# Fitting a nanobody to a bacterial DUF2703 domain-containing protein

A surface that mixes nonpolar side chains with positive charges poses a double problem. A binder must cover the nonpolar patch closely while leaving the nearby lysines and arginines either hydrated or paired. The site considered here, on a bacterial DUF2703 domain-containing protein, is such a surface.

Target sequence: MADSKKIIIEFLHTDLSRCIRCQMSEVSLEASLKHLDQAIQELGLNVTVKKIPIVTKEAAKKRGFTTSPTIKINGRDIEEIIHGSPRHTKSYCGSCSAVCQEDTECRTFFYDGKTYGYIPRKMIVEAIKKLYPQTKKSSD

Starting nanobody: QVQLVETGGGLVQPGGSLRLSCTASGFTFSDEAMTWYRQAPGKQRELVAVIEDDGIVTNYTDSVRGRFTISRDNTKNMVYLQMNSLKPEDTAVYYCNVFDGNSWGQGTQVTVSS

The two are predicted to dock like this:
């Protein structure tokens, strides 16, 4: 039986102890789920969060991980859900430069006319609402 | 021109408290995540706390979690750092900034010493 009520969120990241962009993205993910908690419970949605540290070149290659951090929802990149394609734009991040290896770069995210060095809470909320429109509660 | 003015530092004994304030101008404050950093002598500047534009999402470096609280007032363009249970290791110049910002204020000195 297909389980259309499963939400599988994969958060792929480098060393959280050194990467503020990854830390902020993790907090954004937690806050987005708290914001949607009532809708998730009322609709019987089953949320699984997998936080996946990518600490070797081999692990990065196995997962196709090229930029950090990355959120996938049901296997789809958050920028694919929001914008129709993954963008994987890059920038220098002074706080994360020590953990961004040659094979893994610091990712930026475009949302609501602004470029972020982390994954904003509102972007995660919108992505879930696009996949599960019944979670919409209010105007704008 | 982004301008950041930090105040509220001082000399306190271990276990004491201070509240830092930051007044921000030159950008749309309510659209930006704000951060507190600190720099001790001879060390690199390190992140202390982050708060999202609407104040809902916060994060802290491990060494201050549970002792420090970041907050903001978008009507006054201010960000705050409430520092409780201060330790000598918290001695540093504290700076606020936009997230990933390149413009810095003068900072405010916090000294925790008996």
């Amino acid at each position: 039986m297909a389980d259309s009520k499963k939400i599988i969120i994969e958060f792929l990241h480098t060393d959280l102890s050194r990467c503020i962009r990854c830390q902020m993205s993790e907090v954004s993910l937690e806050a987005s789920l708290k914001h949607l908690d009532q809708a998730i419970q009322e609709l019987g949605l089953n949320v699984t969060v997998k936080k996946i540290p990518i600490v070797t070149k081999e692990a990065a290659k196995k997962r196709g991980f090229t930029t950090s951090p990355t959120i996938k929802i049901n296997g789809r990149d958050i920028e694919e859900i929001i914008h129709g394609s993954p963008r994987h734009t890059k920038s220098y991040c002074g706080s994360c430069s020590a953990v961004c290896q040659e094979d893994t770069e610091c990712r930026t995210f475009f949302y609501d006319g602004k470029t972020y060095g982390y994954i904003p809470r509102k972007m995660i909320v919108e992505a879930i609402k696009k996949l599960y429109p019944q979670t919409k509660k209010s105007s704008d | 021109q982004v301008q950041l003015v930090e105040t509220g530092g001082g000399l306190v004994q271990p276990g004491g408290s201070l509240r830092l304030s930051c007044t921000a101008s030159g950008f749309t404050f309510s659209d930006e995540a704000m951060t507190w950093y600190r720099q001790a002598p001879g060390k690199q500047r390190e992140l202390v706390a982050v708060i999202e534009d609407d104040g809902i999402v916060t994060n802290y470096t491990d060494s201050v979690r549970g002792r420090f609280t970041i907050s903001r007032d978008n009507t006054k363009n201010m960000v705050y750092l409430q520092m409780n249970s201060l330790k000598p290791e918290d001695t540093a110049v504290y700076y606020c900034n936009v997230f990933d910002g390149n413009s810095w204020g003068q900072g405010t000195q916090v000294t925790v010493s008996s």

Residues are numbered sequentially along each chain, without an antibody numbering scheme. The target's helices present nonpolar I20, M24 and V27 alongside basic R21, R121 and K122. K114 and Y116 lie in strand structure, and Y118 in a loop.

All structures, and all gains or losses in binding, are computed rather than measured. Each mutant is made from, and compared with, the best design so far, called the template. Mutations are always in the nanobody.

## V50->M

V50, in CDR2, rests against target I20 and M24. With methionine here, predicted binding is greatly improved, and the mutant becomes the template.

M50 contacts M24, while the nanobody's E52 loses its packing against that residue. The contacts alone do not explain the gain. Possibly a flexible, unbranched side chain fits this nonpolar patch more comfortably than valine does.

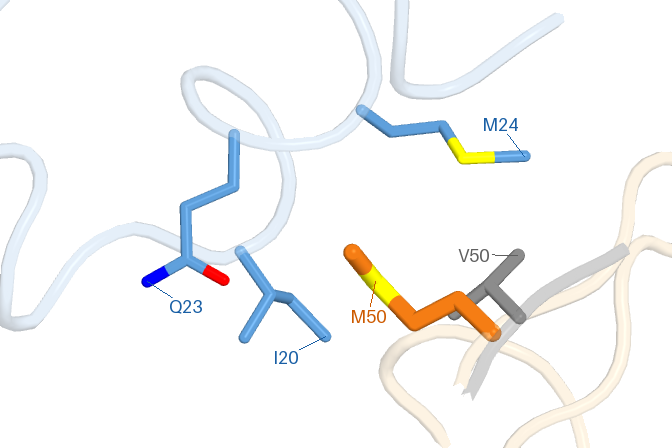
V50->M beside target I20, Q23 and M24, with the old side chain in gray, the new one in orange and target residues in blue. The close-ups each come from a single predicted structure, whose polar contacts are dashed; the text follows the consensus of the predictions, so the two can differ.

## D53->N

In the template, D53 of CDR2 forms a salt bridge with target K114. The asparagine mutant ranks far lower.

N53 only grazes K114, although the nanobody's E52 gains a hydrogen bond to target Y118. Asparagine keeps roughly the shape of aspartate without its charge, which points to the lost ion pair as the cause.

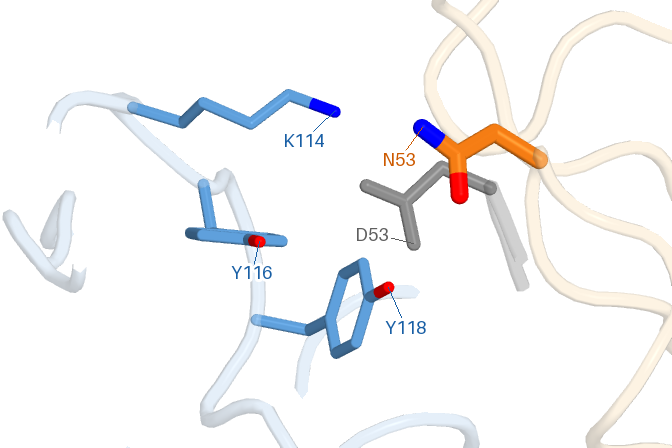
D53->N with target K114, Y116 and Y118.

## D53->W

Tryptophan now replaces the same aspartate, the partner of target K114. This mutant is predicted to bind much worse.

Its placement on the target is uncertain, so no new contacts can be assigned. Loss of the charge is a likely cost, and the bulky ring may add to it.

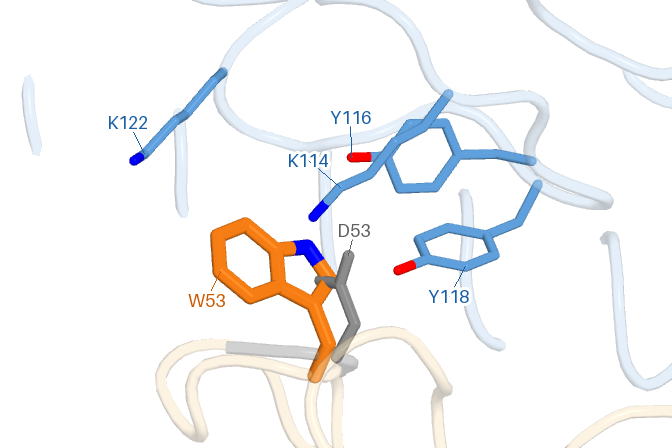
D53->W with target K114, Y116, Y118 and K122.

## D53->G

Glycine removes the side chain with which D53 reaches target K114. Predicted binding is reduced, and the template keeps its aspartate.

G53 makes no lasting contact with the target. An amide, a large ring and the absence of a side chain all fall short here, suggesting that the carboxylate itself matters.

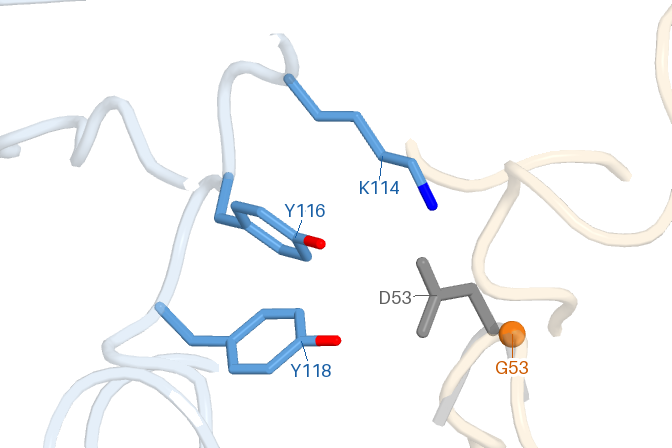
D53->G with target K114, Y116 and Y118.

## V57->F

V57 of CDR2 lies against target M24, V27 and R121. Enlarged to phenylalanine, it gives a mutant that ranks lower.

F57 keeps V27 and R121 but trades M24 for target A31. Elsewhere, the nanobody's Y37 meets target I20. The salt bridge to R121 passes from the nanobody's D54 to its E52, and its I56 loses contact with that arginine. The ring seems to force a rearrangement that costs more than it returns.

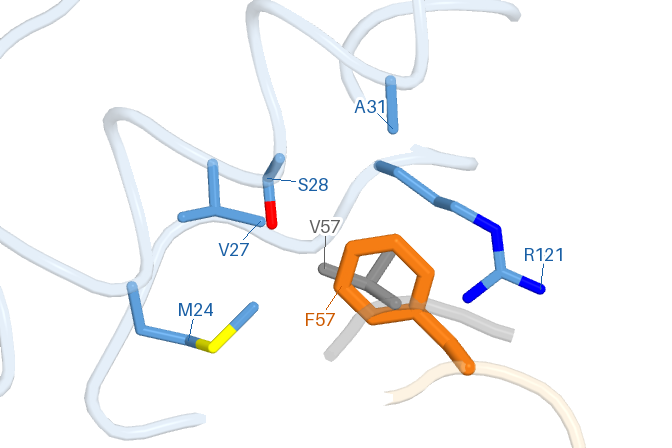
V57->F with target M24, V27, S28, A31 and R121.

## I51->P

I51, in CDR2, makes only glancing contact with target M24. Proline at this position sharply reduces predicted binding.

No reliable model of the complex emerges. Proline restricts the backbone and lacks an amide hydrogen, so it may distort the structure that supports the neighbouring contact residues.

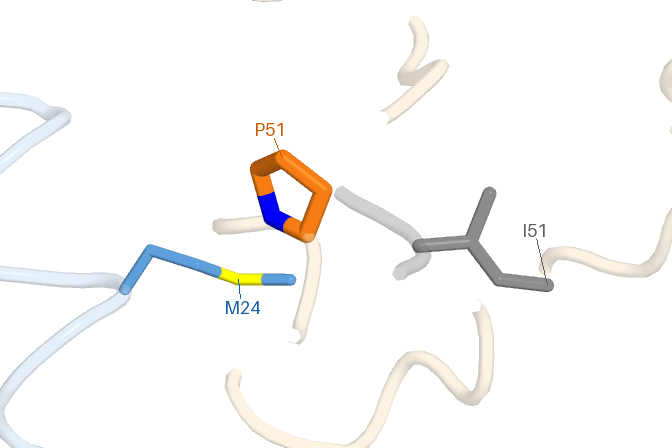
I51->P superimposed on the template's pose, with target M24.

## F99->W

F99 of CDR3 nestles among target I20, R21, M24 and Y118. The tryptophan mutant is predicted to bind far worse.

Its binding geometry is unresolved. Phenylalanine plausibly fills the available space already, leaving little room for a larger aromatic group.

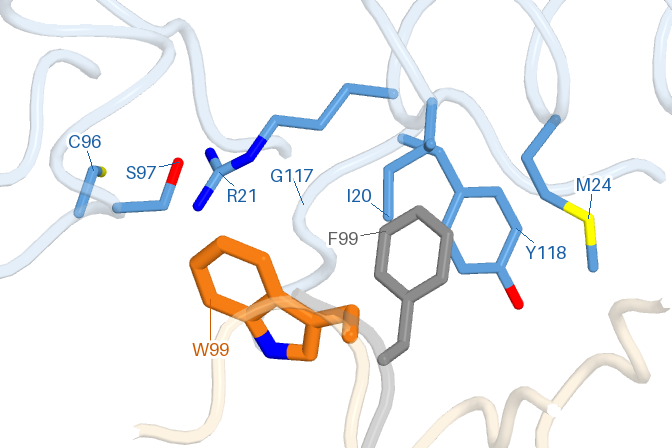
F99->W superimposed on the template's pose, with target I20, R21, M24, C96, S97, G117 and Y118.

## D100->Y

D100, also in CDR3, touches target I20 and forms a salt bridge with R21. With tyrosine in its place, the design ranks far lower.

The mutant cannot be placed with confidence. The likely penalty is that a bulky, neutral phenol cannot supply the countercharge that aspartate offers the arginine.

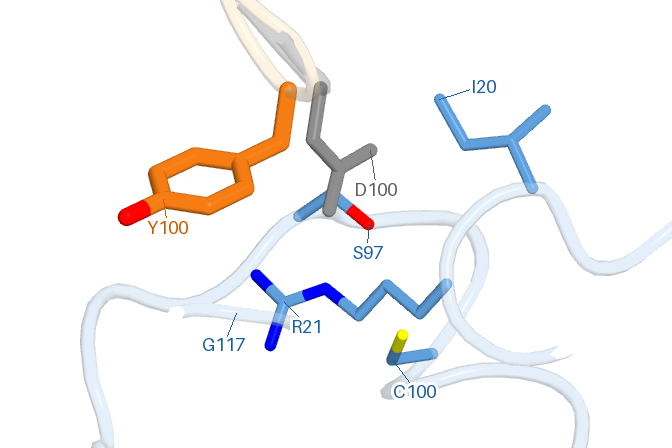
D100->Y superimposed on the template's pose, with target I20, R21, S97, C100 and G117.

## N59->V

N59 of CDR2 leans on target V27. When it becomes valine, predicted binding is reduced.

V59 touches target Q23 and M24 as well as V27, and the nanobody's E52 gains a salt bridge to target R121. These additions do not account for the decline, and they show that broader contact need not mean a better fit.

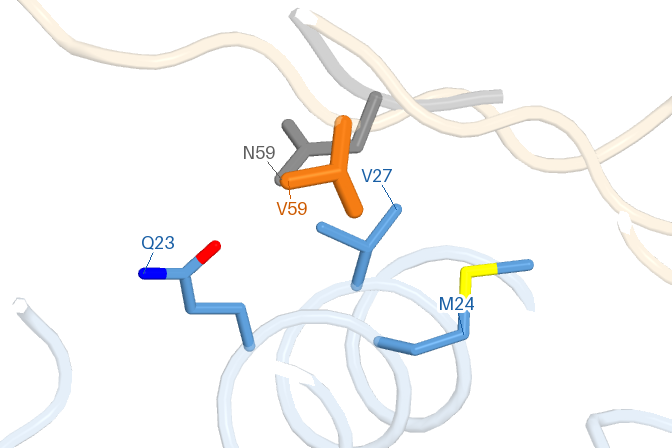
N59->V with target Q23, M24 and V27.

## E32->K

E32 of CDR1 pairs with target K114 in the starting design, but has no persistent target contact in the template. Reversing its charge improves predicted binding, and E32->K/V50->M becomes the template.

K32 likewise has no stable partner on the target. However, the nanobody's D31 gains a salt bridge to K114, and its D53 a hydrogen bond to target Y116. The benefit appears indirect: replacing one of several clustered acids may ease repulsion and help the others settle against the target.

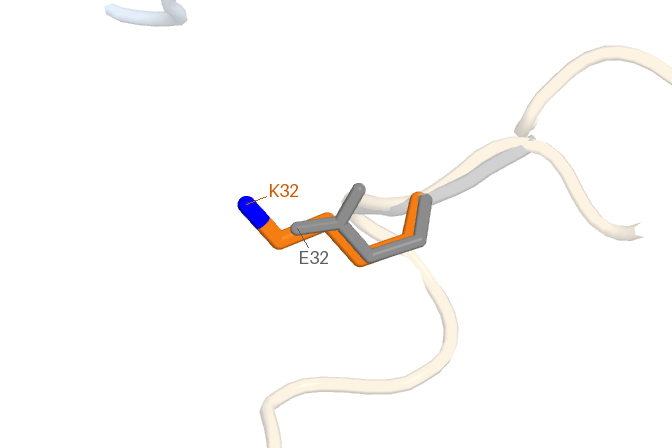
E32->K, with no target residue near enough to be drawn.

## N59->S

N59, still against target V27, is shortened to serine. The mutant ranks far below the template.

Its contacts cannot be reliably modelled. Serine may be too short to reach V27. Since valine also loses ground, asparagine's combination of length and polarity may be what suits this position.

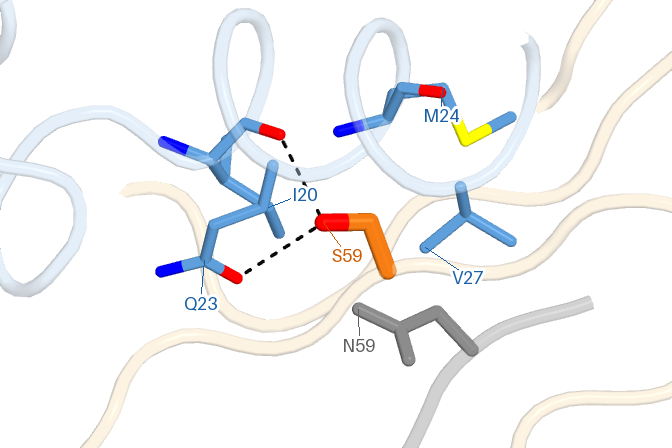
N59->S with target I20, Q23, M24 and V27.

## M50->I

In the current template, M50 contacts both I20 and M24 of the target. The isoleucine mutant is predicted to bind much worse.

I50 retains both partners, and the nanobody's framework residue L47 gains contact with I20, but its F99 loses M24. Isoleucine resembles methionine in size and hydrophobicity, so its branch near the backbone may be what disturbs the packing.

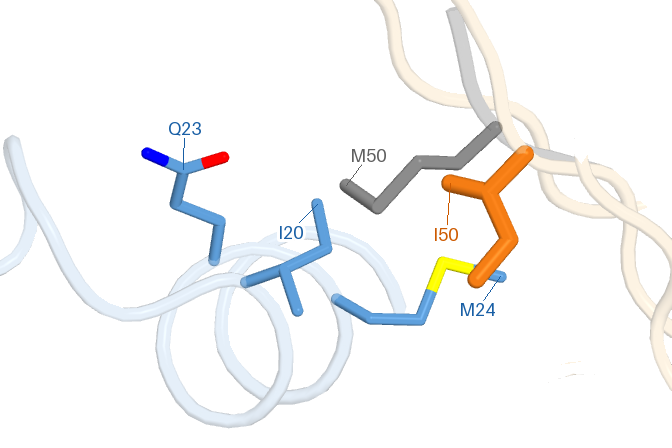
M50->I with target I20, Q23 and M24.

## F99->W on the E32->K/V50->M template

F99 now touches target G117 in addition to I20, R21, M24 and Y118. Tryptophan in this background again greatly reduces predicted binding.

Once more, no dependable pose is found. The same result in both templates supports the idea of a space too tight for the larger ring.

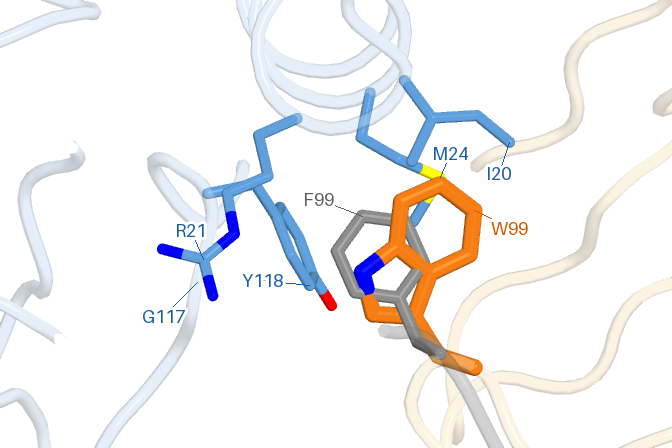
F99->W with target I20, R21, M24, G117 and Y118.

## M50->V

This mutation returns M50, which lies against target I20 and M24, to the original valine. The revertant ranks far lower, so methionine stays.

V50 keeps only M24. The nanobody's L47 and E52 pick up I20 and M24 respectively, while its D53 loses the hydrogen bond to target Y116. Valine and isoleucine both branch at the beta carbon, which suggests that methionine's reach and flexibility matter more than hydrophobicity alone.

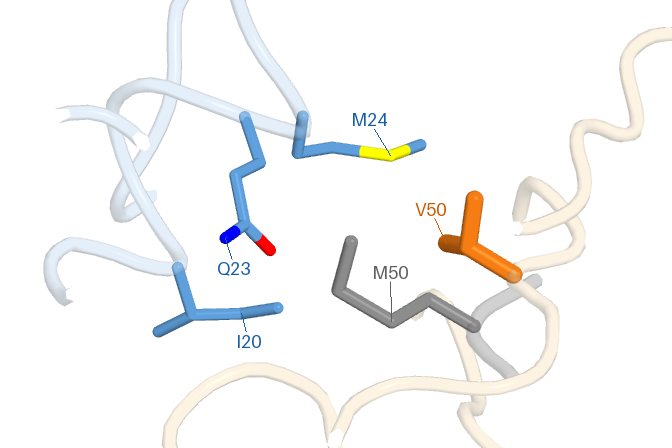
M50->V with target I20, Q23 and M24.

## E52->D

E52 of CDR2 only brushes target M24, Y118 and R121 in the template. Shortened to aspartate, it yields a mutant that is predicted to bind better, and the mutation is kept.

D52 sits against Y118, and the nanobody's M50 gains contact with target Q23. The charge is the same, so the benefit probably comes from a shorter side chain fitting more neatly.

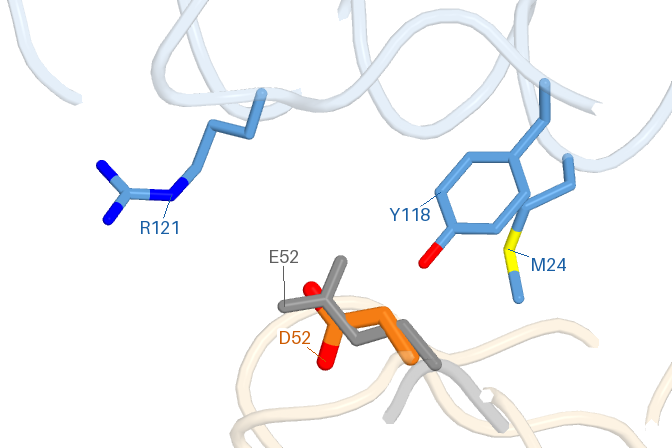
E52->D with target M24, Y118 and R121.

## E32->K/V50->M/E52->D and the demands of the site

The best design overall carries E32->K/V50->M/E52->D. It is predicted to bind far better than the starting nanobody, and its interface is modelled with confidence.

Final nanobody: QVQLVETGGGLVQPGGSLRLSCTASGFTFSDKAMTWYRQAPGKQRELVAMIDDDGIVTNYTDSVRGRFTISRDNTKNMVYLQMNSLKPEDTAVYYCNVFDGNSWGQGTQVTVSS

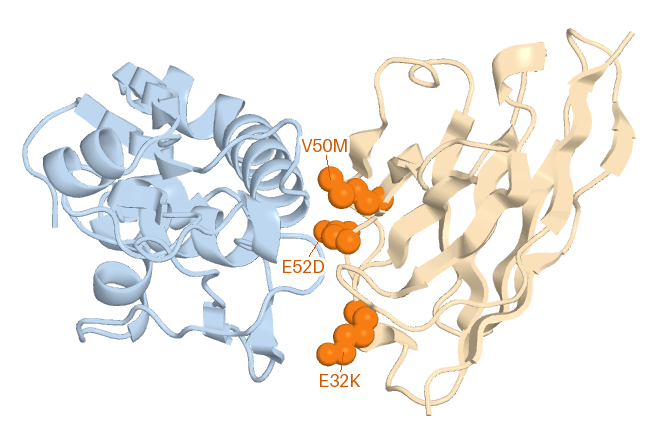
The whole final complex, with the target in pale blue, the nanobody in pale orange and the side chains that differ from the start as orange spheres.

The predictions favor a closely fitted nonpolar centre. It consists of flexible methionine at nanobody position 50 against target Q23 and M24, and phenylalanine at 99 against target I20, R21, M24 and Y118. Modest side chains complete the packing: the nanobody's A33 and D52 meet target Y118, its V57 and N59 meet target V27, and its I56 and V57 meet target R121.

Around this centre, the predictions favor acids placed to meet particular bases. The nanobody's D31 and D53 pair with target K114, its D54 with K122, and its D100 with R21. At position 32, which lacks a steady partner, lysine is preferred to glutamate.

The changes to avoid, by the same predictions, are removing the charge at 53 or 100, beta-branching at 50, proline at 51, larger aromatic side chains at 57 or 99, and valine or serine at 59.